Engineer: The target is ribosomal protein L7Ae from Clostridium: MNNKFYNFLNITRKSGNVLIGYNKCEDAIKHGKMKLVMMTEDLSQNSKDKFTKYCYDRDITIIRDMDKEELNAYLCSKEIKIIGITDENMSNKLLDLWRTTNN

The starting binder is a nanobody, with both chains numbered sequentially: QVQLVESGGGVVQTGDSLMLSCTVSGHSSSPEVMGWFRQTPRKQREFVAAIGRFNGKTIYGNSVKGRFTVSRDNAKNMVYLRMNSLKPEDTAVYFCAVQFGVIGGDGDPEWYEYWGQGTQVTVSS

The predicted pose of the binder on its target:
């Protein structure tokens, strides 16, 4: 499957617009800088519930059950469980690509 | 599989109150967001209200704010819409809808994964 979503996610990361990890994502959400959050299926349920509530309360879109192996393979990383996108235009493009890939 | 069934629609008079309900079945977990939309023949679906699972945060469309109240019962997987001070402009087919895996865009119907068949509400002048 050609995954334009993950290719663009990698471009977004290289441009400095991806935050990785629990603490950075939580801080960006609380400071109003977050535009899109993505979590893998293996993030703890307590963390999933916490971030889901944060995003819903702040009208931030969140994708909750990304495939861990796929995400980490495309980002050339080992144990990413949560990432955030801080650029509005790039987040909108990622969401459009997500709909196309997962419809 | 997943089914949403609305009930409580009908014909009422201007100024009346009405309560709609919707039952969600066929999924192993509760929906993260439960919402209501409405549609008239002349317009695209209009967002009415939504409510989140955790702290019960509610969001309302501008045309219904102050008159409608959304609530949910997580144990029964039900969402409700209490409609007060009804006007002829509220005449529409009302749909419930839910979000599970992607949360966001409460007013954007494209982010709602499952939809009911709708229930007619008609408000006479």
């Amino acid at each position: 499957m050609n995954n334009k979503f993950y290719n663009f996610l990698n471009i977004t990361r290289k441009s400095g617009n991806v935050l990785i990890g629990y603490n950075k994502c939580e801080d960006a959400i609380k400071h109003g800088k977050m535009k899109l959050v993505m979590m893998t299926e293996d993030l703890s349920q307590n963390s999933k519930d916490k971030f889901t509530k944060y995003c819903y309360d702040r009208d931030i879109t969140i994708i909750r059950d990304m495939d861990k192996e796929e995400l980490n393979a495309y980002l050339c990383s080992k144990e990413i469980k949560i990432i955030g996108i801080t650029d509005e235009n790039m987040s909108n493009k990622l969401l459009d690509l997500w709909r196309t890939t997962n419809n | 599989q997943v089914q949403l069934v609305e009930s409580g629609g009908g014909v009422v008079q201007t100024g009346d109150s009405l309560m709609l309900s919707c039952t969600v079945s066929g999924h192993s977990s509760s929906p993260e967001v439960m919402g209501w939309f409405r549609q008239t023949p002349r317009k695209q679906r209009e967002f009415v209200a939504a409510i989140g699972r955790f702290n019960g945060k509610t969001i309302y469309g501008n045309s219904v704010k102050g008159r409608f109240t959304v609530s949910r019962d997580n144990a029964k997987n039900m969402v409700y819409l209490r409609m007060n001070s009804l006007k002829p402009e509220d005449t529409a087919v009302y749909f419930c809808a839910v979000q599970f895996g992607v949360i966001g865009g409460d007013g954007d119907p494209e982010w709602y994964e499952y939809w009911g068949q709708g229930t007619q509400v008609t408000v006479s002048s």

Analyst: All structures and outcomes here are computed predictions, untested by experiment.

Engineer: The first trial is D106E, in CDR3, where the binder's Asp106 sits near a like charge, the target's Asp59. What does it do to the predicted strength of the complex?

Analyst: It is predicted to weaken it. Glu106 only grazes the target's Tyr56, and the binder's Val33 and Asn55 lose their packing against the target. The longer acid may unsettle the fit.

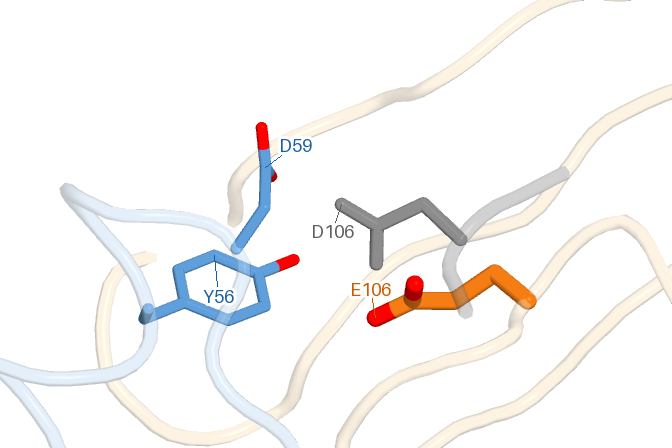
D106E near the target's Tyr56 and Asp59, with the old side chain gray, the new one orange and target residues blue. These views use one predicted model apiece and draw its polar contacts as dashes; the description keeps to bonds found in a majority of the models.

Engineer: The binder's Val33, in CDR1, rests on the target's Tyr56, and Val102, in CDR3, on its Ile63. Could V33Q+V102F weaken the modelled interaction?

Analyst: Yes, it likely weakens it greatly, and no reliable pose emerges. Both replacements are larger, so crowding is plausible, but either could be responsible.

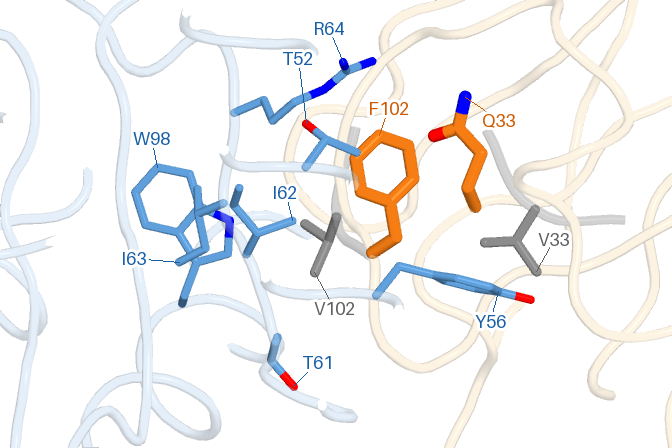
V33Q+V102F with the target's Tyr56, Ile63 and nearby residues.

Engineer: In CDR2, Asn55 lies against the target's Lys53 and hydrogen-bonds to its Asp57. Is the N55L variant predicted to bind more weakly than the working design, or more strongly?

Analyst: Much more weakly, most likely, with its placement uncertain. Leucine cannot make that hydrogen bond and probably suits these charged neighbours poorly.

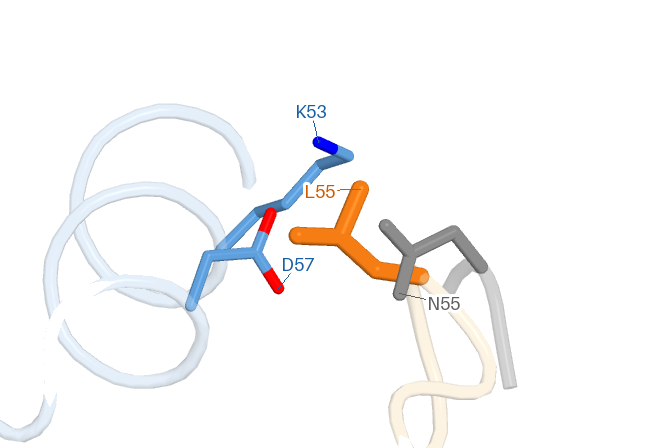
N55L laid onto the earlier pose, beside the target's Lys53 and Asp57.

Engineer: Also in CDR2, Ile51 brushes the target's Tyr56, while Phe54 leans on its Asp49 and Lys53. What does I51L+F54Q do to the complex?

Analyst: The prediction is a weaker complex, without a dependable pose. Losing the ring's broad packing surface may matter, though I51L could contribute.

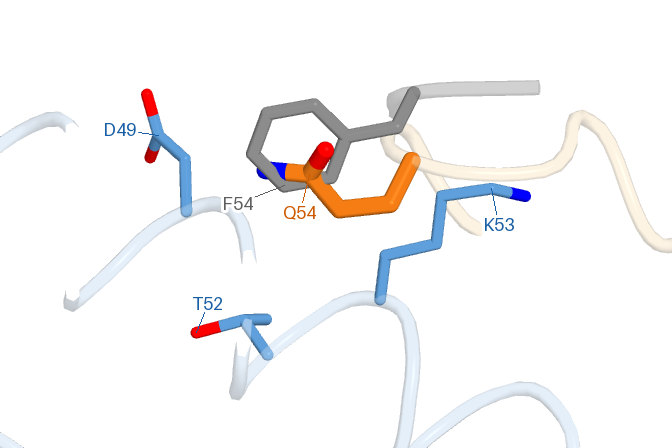
F54Q with the target's Asp49, Thr52 and Lys53.

Engineer: Gly104, in CDR3, makes only glancing contact with the target's Thr61. Could G104E weaken the interaction?

Analyst: Yes, a large loss is expected, and the binder finds no convincing position. The loop may need glycine's flexibility or small size, and glutamate also brings negative charge toward the target's Asp59.

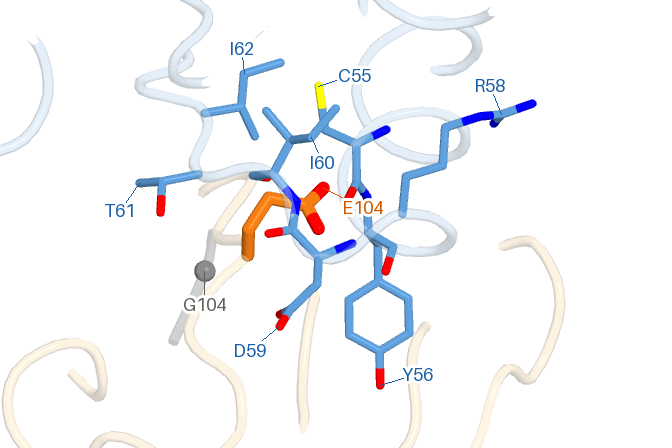
G104E laid onto the earlier pose, near the target's Tyr56, Asp59 and Thr61.

Engineer: Glu32, in CDR1, touches the target's Thr52 and forms a salt bridge with its Arg64, close to its acidic Asp49. Would predicted binding be weaker or stronger with E32D?

Analyst: Far weaker, most likely, with no trustworthy pose. Aspartate keeps the charge but is one carbon shorter, which suggests that reaching the target's Arg64 matters.

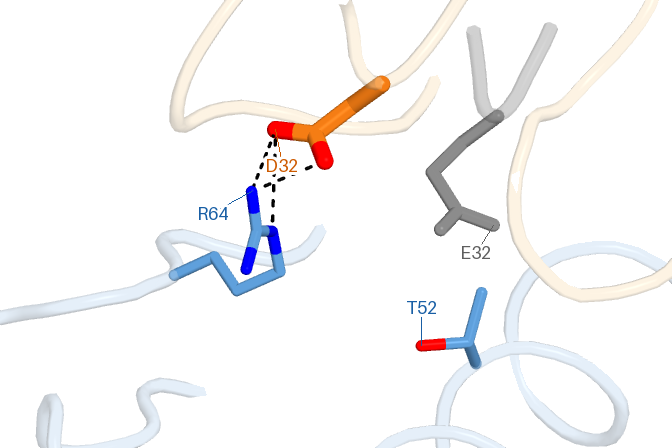
E32D with the target's Thr52 and Arg64.

Engineer: Gly101, in CDR3, shares a backbone hydrogen bond with the target's Arg64. What does G101Q do to the complex?

Analyst: It is predicted to strengthen it, so G101Q joins the working design. Gln101 keeps that bond, adds another from its side chain to the backbone of Arg64, and packs against that residue. These gains apparently outweigh the binder's Ile103 losing touch with Arg64.

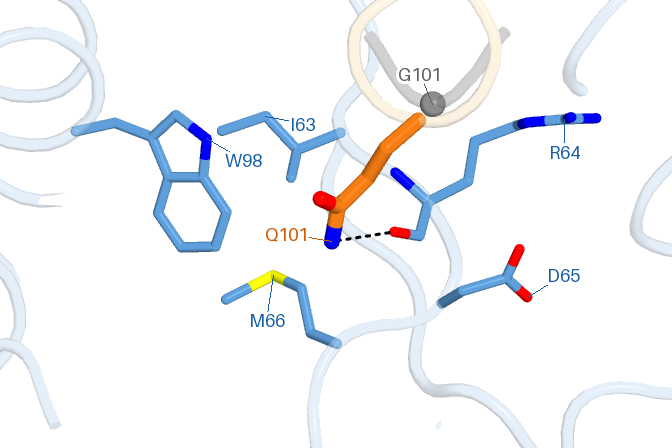
G101Q beside the target's Ile63, Arg64 and Asp65.

Engineer: E32L+K57R replaces the binder's salt-bridging Glu32 and its Lys57, a CDR2 residue that packs against and hydrogen-bonds to the target's Tyr56. Could it weaken the computed interaction?

Analyst: Yes, it likely weakens it severely, leaving the pose unresolved. Leucine cannot pair with the target's Arg64, which fits the E32D result, but the effect of K57R is not separated out.

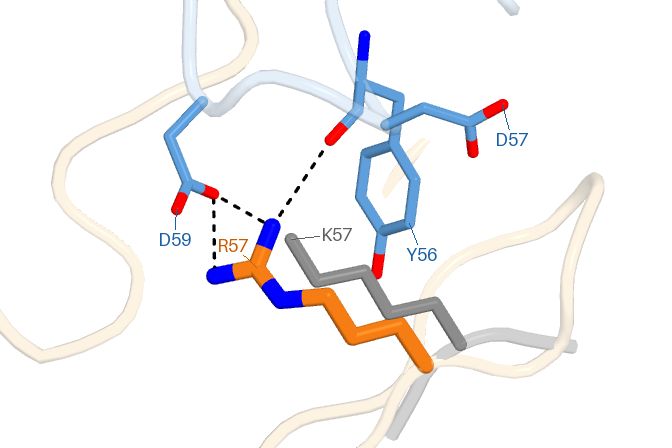
K57R with the target's Tyr56, Asp57 and Asp59.

Engineer: The binder's Gln101 holds the target's Arg64, and Gly105, further along CDR3, skims its Thr61. Is Q101E+G105L expected to give weaker or stronger binding?

Analyst: Much weaker, most likely, and no clear arrangement emerges. Glutamate lacks the amide that donates a hydrogen bond to the target's backbone, though leucine might also disturb the loop.

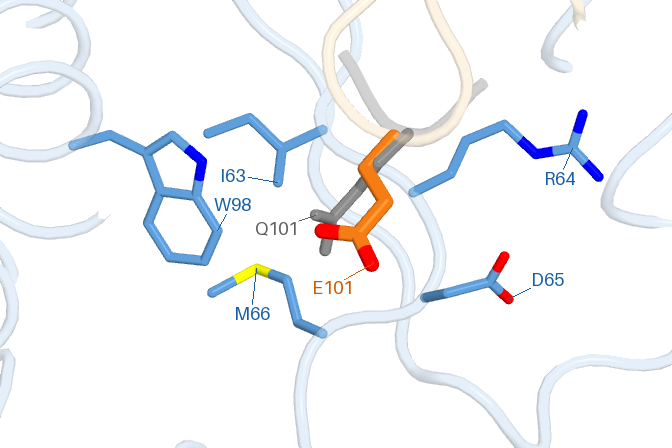
Q101E with the target's Arg64, Asp65 and Trp98.

Engineer: The binder's Phe54 now covers the target's Asp49, Thr52 and Lys53. What does F54V do to the complex?

Analyst: It is expected to weaken it. Of those residues, Val54 reaches only Lys53, so it seems too small for this stretch of helix. New packing between the binder's Asp106 and the target's Tyr56 does not compensate.

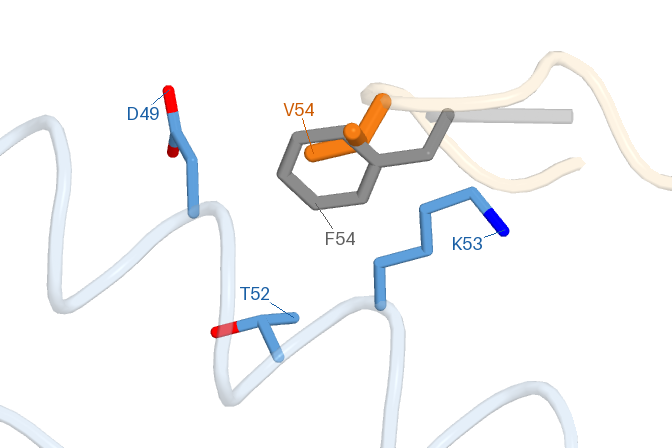
F54V against the target's Asp49, Thr52 and Lys53.

Engineer: F54W+F100H changes that same phenylalanine and CDR3's Phe100, whose backbone hydrogen-bonds to the target's Arg64. Could it weaken the interaction?

Analyst: Unlikely; predicted binding stays similar, and the working design is unchanged. Trp54 lies across the target's Thr52, Lys53 and Tyr56, while His100 keeps the backbone bond. Another aromatic ring appears acceptable at each position, at least in combination.

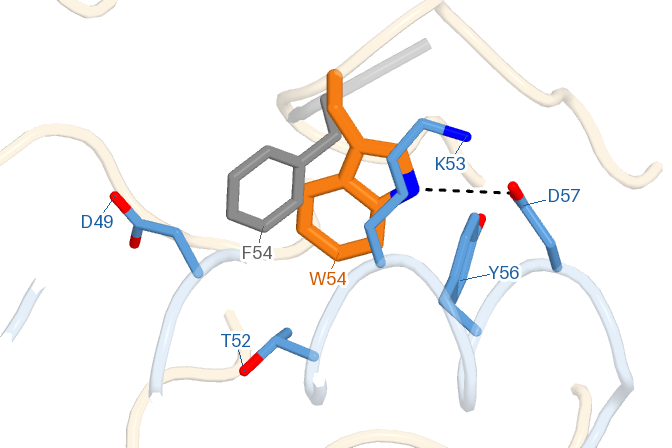
F54W with the target's Thr52, Lys53, Tyr56 and neighbours.

Engineer: The binder's Lys57 bonds to the target's Tyr56, and Phe100 to its Arg64. Would modelled binding be weaker or stronger with K57Y+F100G?

Analyst: Probably neither; the variant and the working design are roughly equal in prediction, and the pair is not kept. The binder docks differently, however. Tyr57 touches the target's Thr100 and makes a backbone hydrogen bond to its Arg99, while Gly100 grazes its Tyr56. The tie therefore says little about whether the original interface tolerates these mutations.

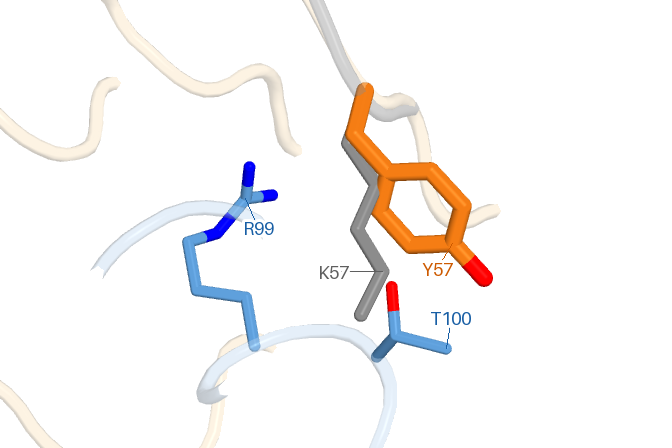
K57Y by the target's Arg99 and Thr100, with the old binder laid onto the new pose.

Engineer: What does K57E, on its own, do to a complex in which the binder's Lys57 sits against the target's Tyr56?

Analyst: It is expected to weaken it. The pose shifts here too, with the backbone of Glu57 bonding to the target's Arg99. Lysine may help hold the original orientation, where an acid would face the target's Asp57 and Asp59.

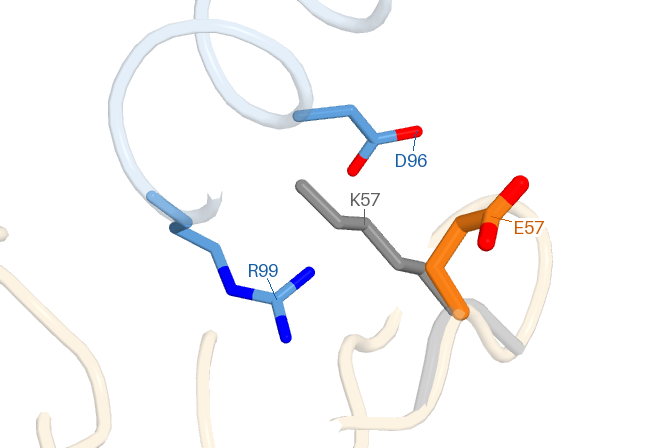
K57E by the target's Asp96 and Arg99, with the old binder laid onto the new pose.

Engineer: V33R+V102E replaces the binder's valines that touch the target's Tyr56 and Ile63, respectively. Could it weaken the predicted interaction?

Analyst: Yes, it likely weakens it sharply, with no credible pose. Together with V33Q+V102F, this suggests that at least one of these sites needs a compact, nonpolar side chain.

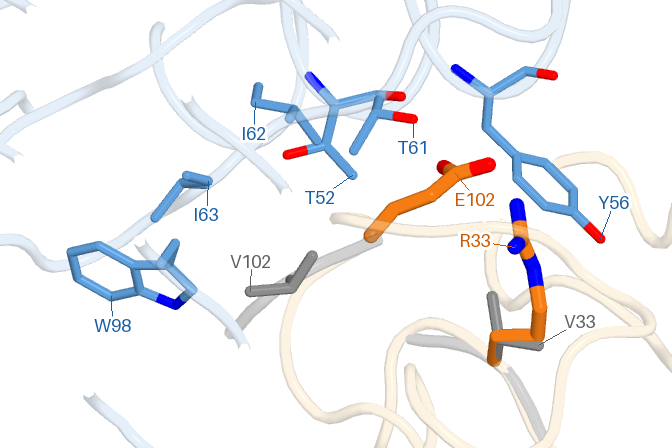
V33R+V102E laid onto the earlier pose, near the target's Tyr56, Ile63 and Trp98.

Engineer: In CDR3, Ile103 packs on the target's Ile62 and pairs with its backbone, while Trp111 contacts its Leu95 and Arg99. Is I103V+W111F predicted to give weaker or stronger binding?

Analyst: Stronger, most likely, and both mutations enter the working design. Val103 keeps both contacts with Ile62, and Phe111 retains Leu95. The binder's Gln101 gains a hydrogen bond to the backbone of the target's Asp65, and Asp106 settles against the target's Tyr56, although Gly52 loses its bond to that tyrosine. Smaller hydrophobic side chains may let the loop seat better, but neither mutation can be credited alone.

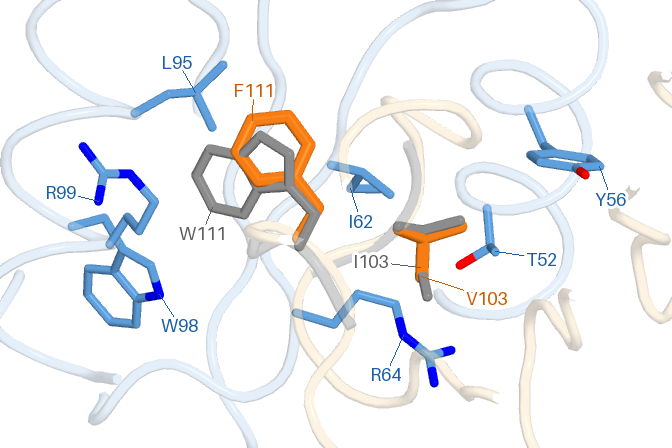
I103V+W111F with the target's Ile62, Leu95, Arg99 and surroundings.

Engineer: The binder's Phe54 still spans the target's Asp49, Thr52 and Lys53. What does F54I do to the complex?

Analyst: The modelled complex is weaker. Ile54 touches the same residues, although the binder's Glu32 loses contact with the target's Thr52. The contacts hardly explain the drop; a flat ring may simply fit better than a branched chain.

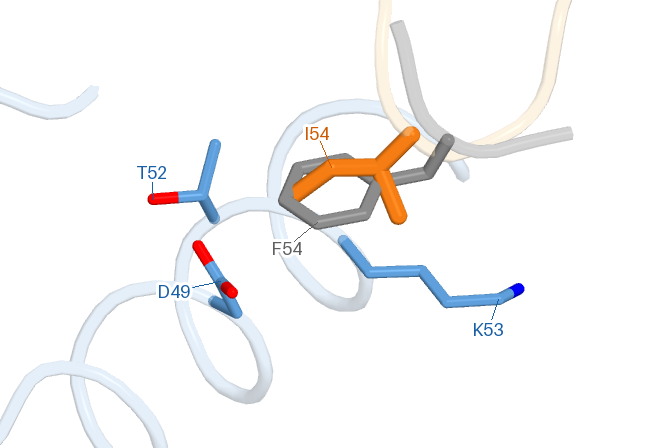
F54I against the target's Asp49, Thr52 and Lys53.

Engineer: The binder's Gly105 skims the target's Thr61, and Asp106 now packs against and hydrogen-bonds to its Tyr56. Could G105R+D106N weaken the interaction?

Analyst: Unlikely; the prediction is a stronger one, and the pair is carried forward. Arg105 only brushes the target's Thr61, Asn92 and Leu95, and Asn106 its Tyr56. In CDR2, however, Gly52 and Lys57 gain backbone hydrogen bonds to that tyrosine and Ile59 packs against it, while Asn55 loses its bond to the target's Asp57. A more positive loop may suit the acidic patch around the target's Asp59, though the two mutations' shares are unknown.

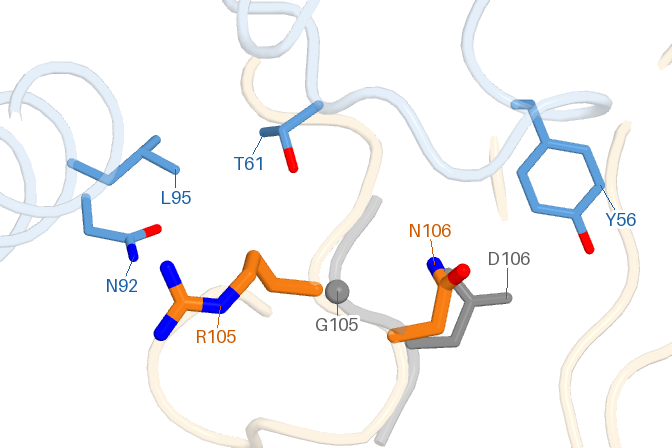
G105R+D106N with the target's Tyr56, Thr61, Asn92 and Leu95.

Engineer: The binder's Phe54 now rests on the target's Asp49 and Lys53, while Val103 nestles among its Thr52, Tyr56 and Ile62, pairing with the Ile62 backbone. Would computed binding be weaker or stronger with F54V+V103T?

Analyst: Far weaker, most likely. Val54 keeps only Lys53, and Thr103 merely grazes the target's Thr61. The binder's Gly52 and Lys57 lose their backbone bonds to Tyr56, and Lys57 its salt bridge to the target's Asp59. F54V alone cost less in an earlier design, so a hydroxyl in this largely nonpolar spot probably adds to the loss.

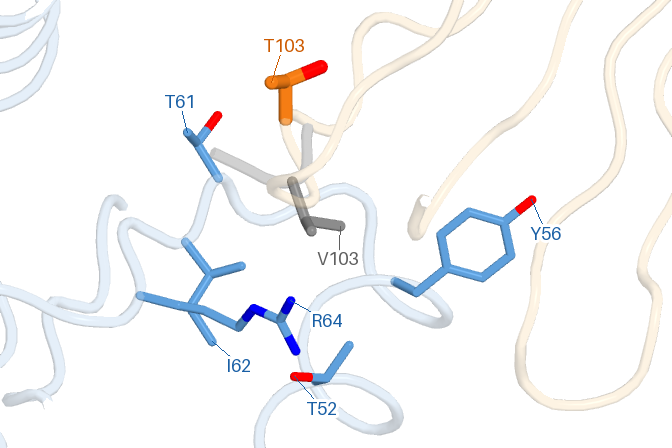
V103T with the target's Thr52, Tyr56, Thr61 and Ile62.

Engineer: The backbone of the binder's Gly52 bonds to the target's Tyr56, and Gln101 holds its Arg64. What does G52V+Q101E do to the complex?

Analyst: It is predicted to weaken it greatly. Val52 touches Tyr56 without the hydrogen bond. Glu101 keeps its backbone pairing and meets the target's Trp98, but loses the side-chain bond to Arg64. The binder's Asn106 gains a bond to Tyr56, yet Lys57 loses its backbone bond and salt bridge, and Val102 leaves the target's Ile63. Crowding at position 52, the lost amide, or both could be responsible.

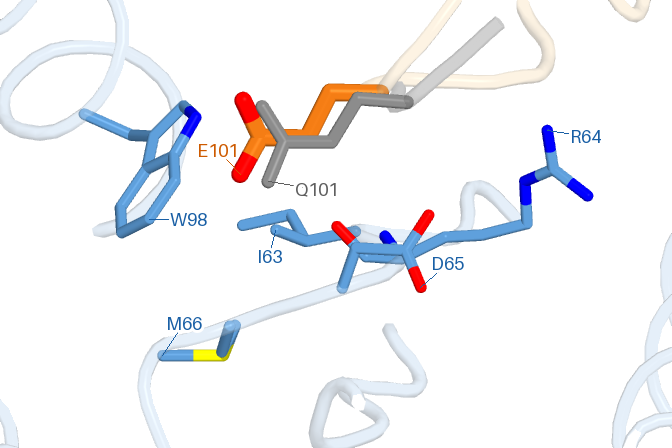
Q101E with the target's Ile63, Arg64 and Trp98.

Engineer: Which design comes out best overall?

Analyst: The one carrying G101Q+I103V+G105R+D106N+W111F, all in CDR3. It is predicted to bind far more strongly than the start, with a confidently modelled interface: QVQLVESGGGVVQTGDSLMLSCTVSGHSSSPEVMGWFRQTPRKQREFVAAIGRFNGKTIYGNSVKGRFTVSRDNAKNMVYLRMNSLKPEDTAVYFCAVQFQVVGRNGDPEFYEYWGQGTQVTVSS

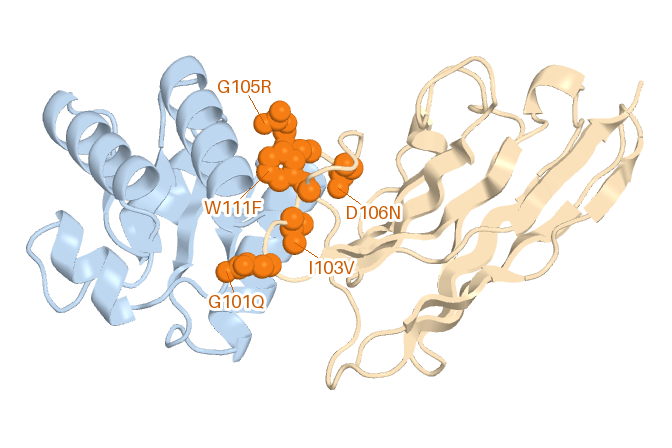
The whole final complex, with the target pale blue, the binder pale orange and side chains that differ from the start as orange spheres.

Engineer: What does this target want from a binder?

Analyst: The predictions favor a CDR3 that pairs with the target's strand from Ile62 to Arg64, using glutamine at binder position 101 and compact hydrophobic residues at 102 and 103. The binder's Glu32 supplies an acid long enough to reach the target's Arg64, and Arg53 pairs with its Asp49.

Around the target's Tyr56, they favor the binder's Val33, Gly52, Lys57 and Ile59, with an aromatic ring at 54 and asparagine retained at 55. On the helix bearing the target's Leu95 and Arg99, the binder's Phe111 provides packing and Glu110 a salt bridge. Arg105 with Asn106 is favored as a pair.

They disfavor glutamate at binder positions 57, 104 and 106, a shorter acid at 32, leucine at 55 and smaller aliphatic residues at 54. Enlarging Gly52 or the valines at 33 and 102, or introducing Glu101 or Thr103, also looks risky, although that evidence comes only from paired mutations.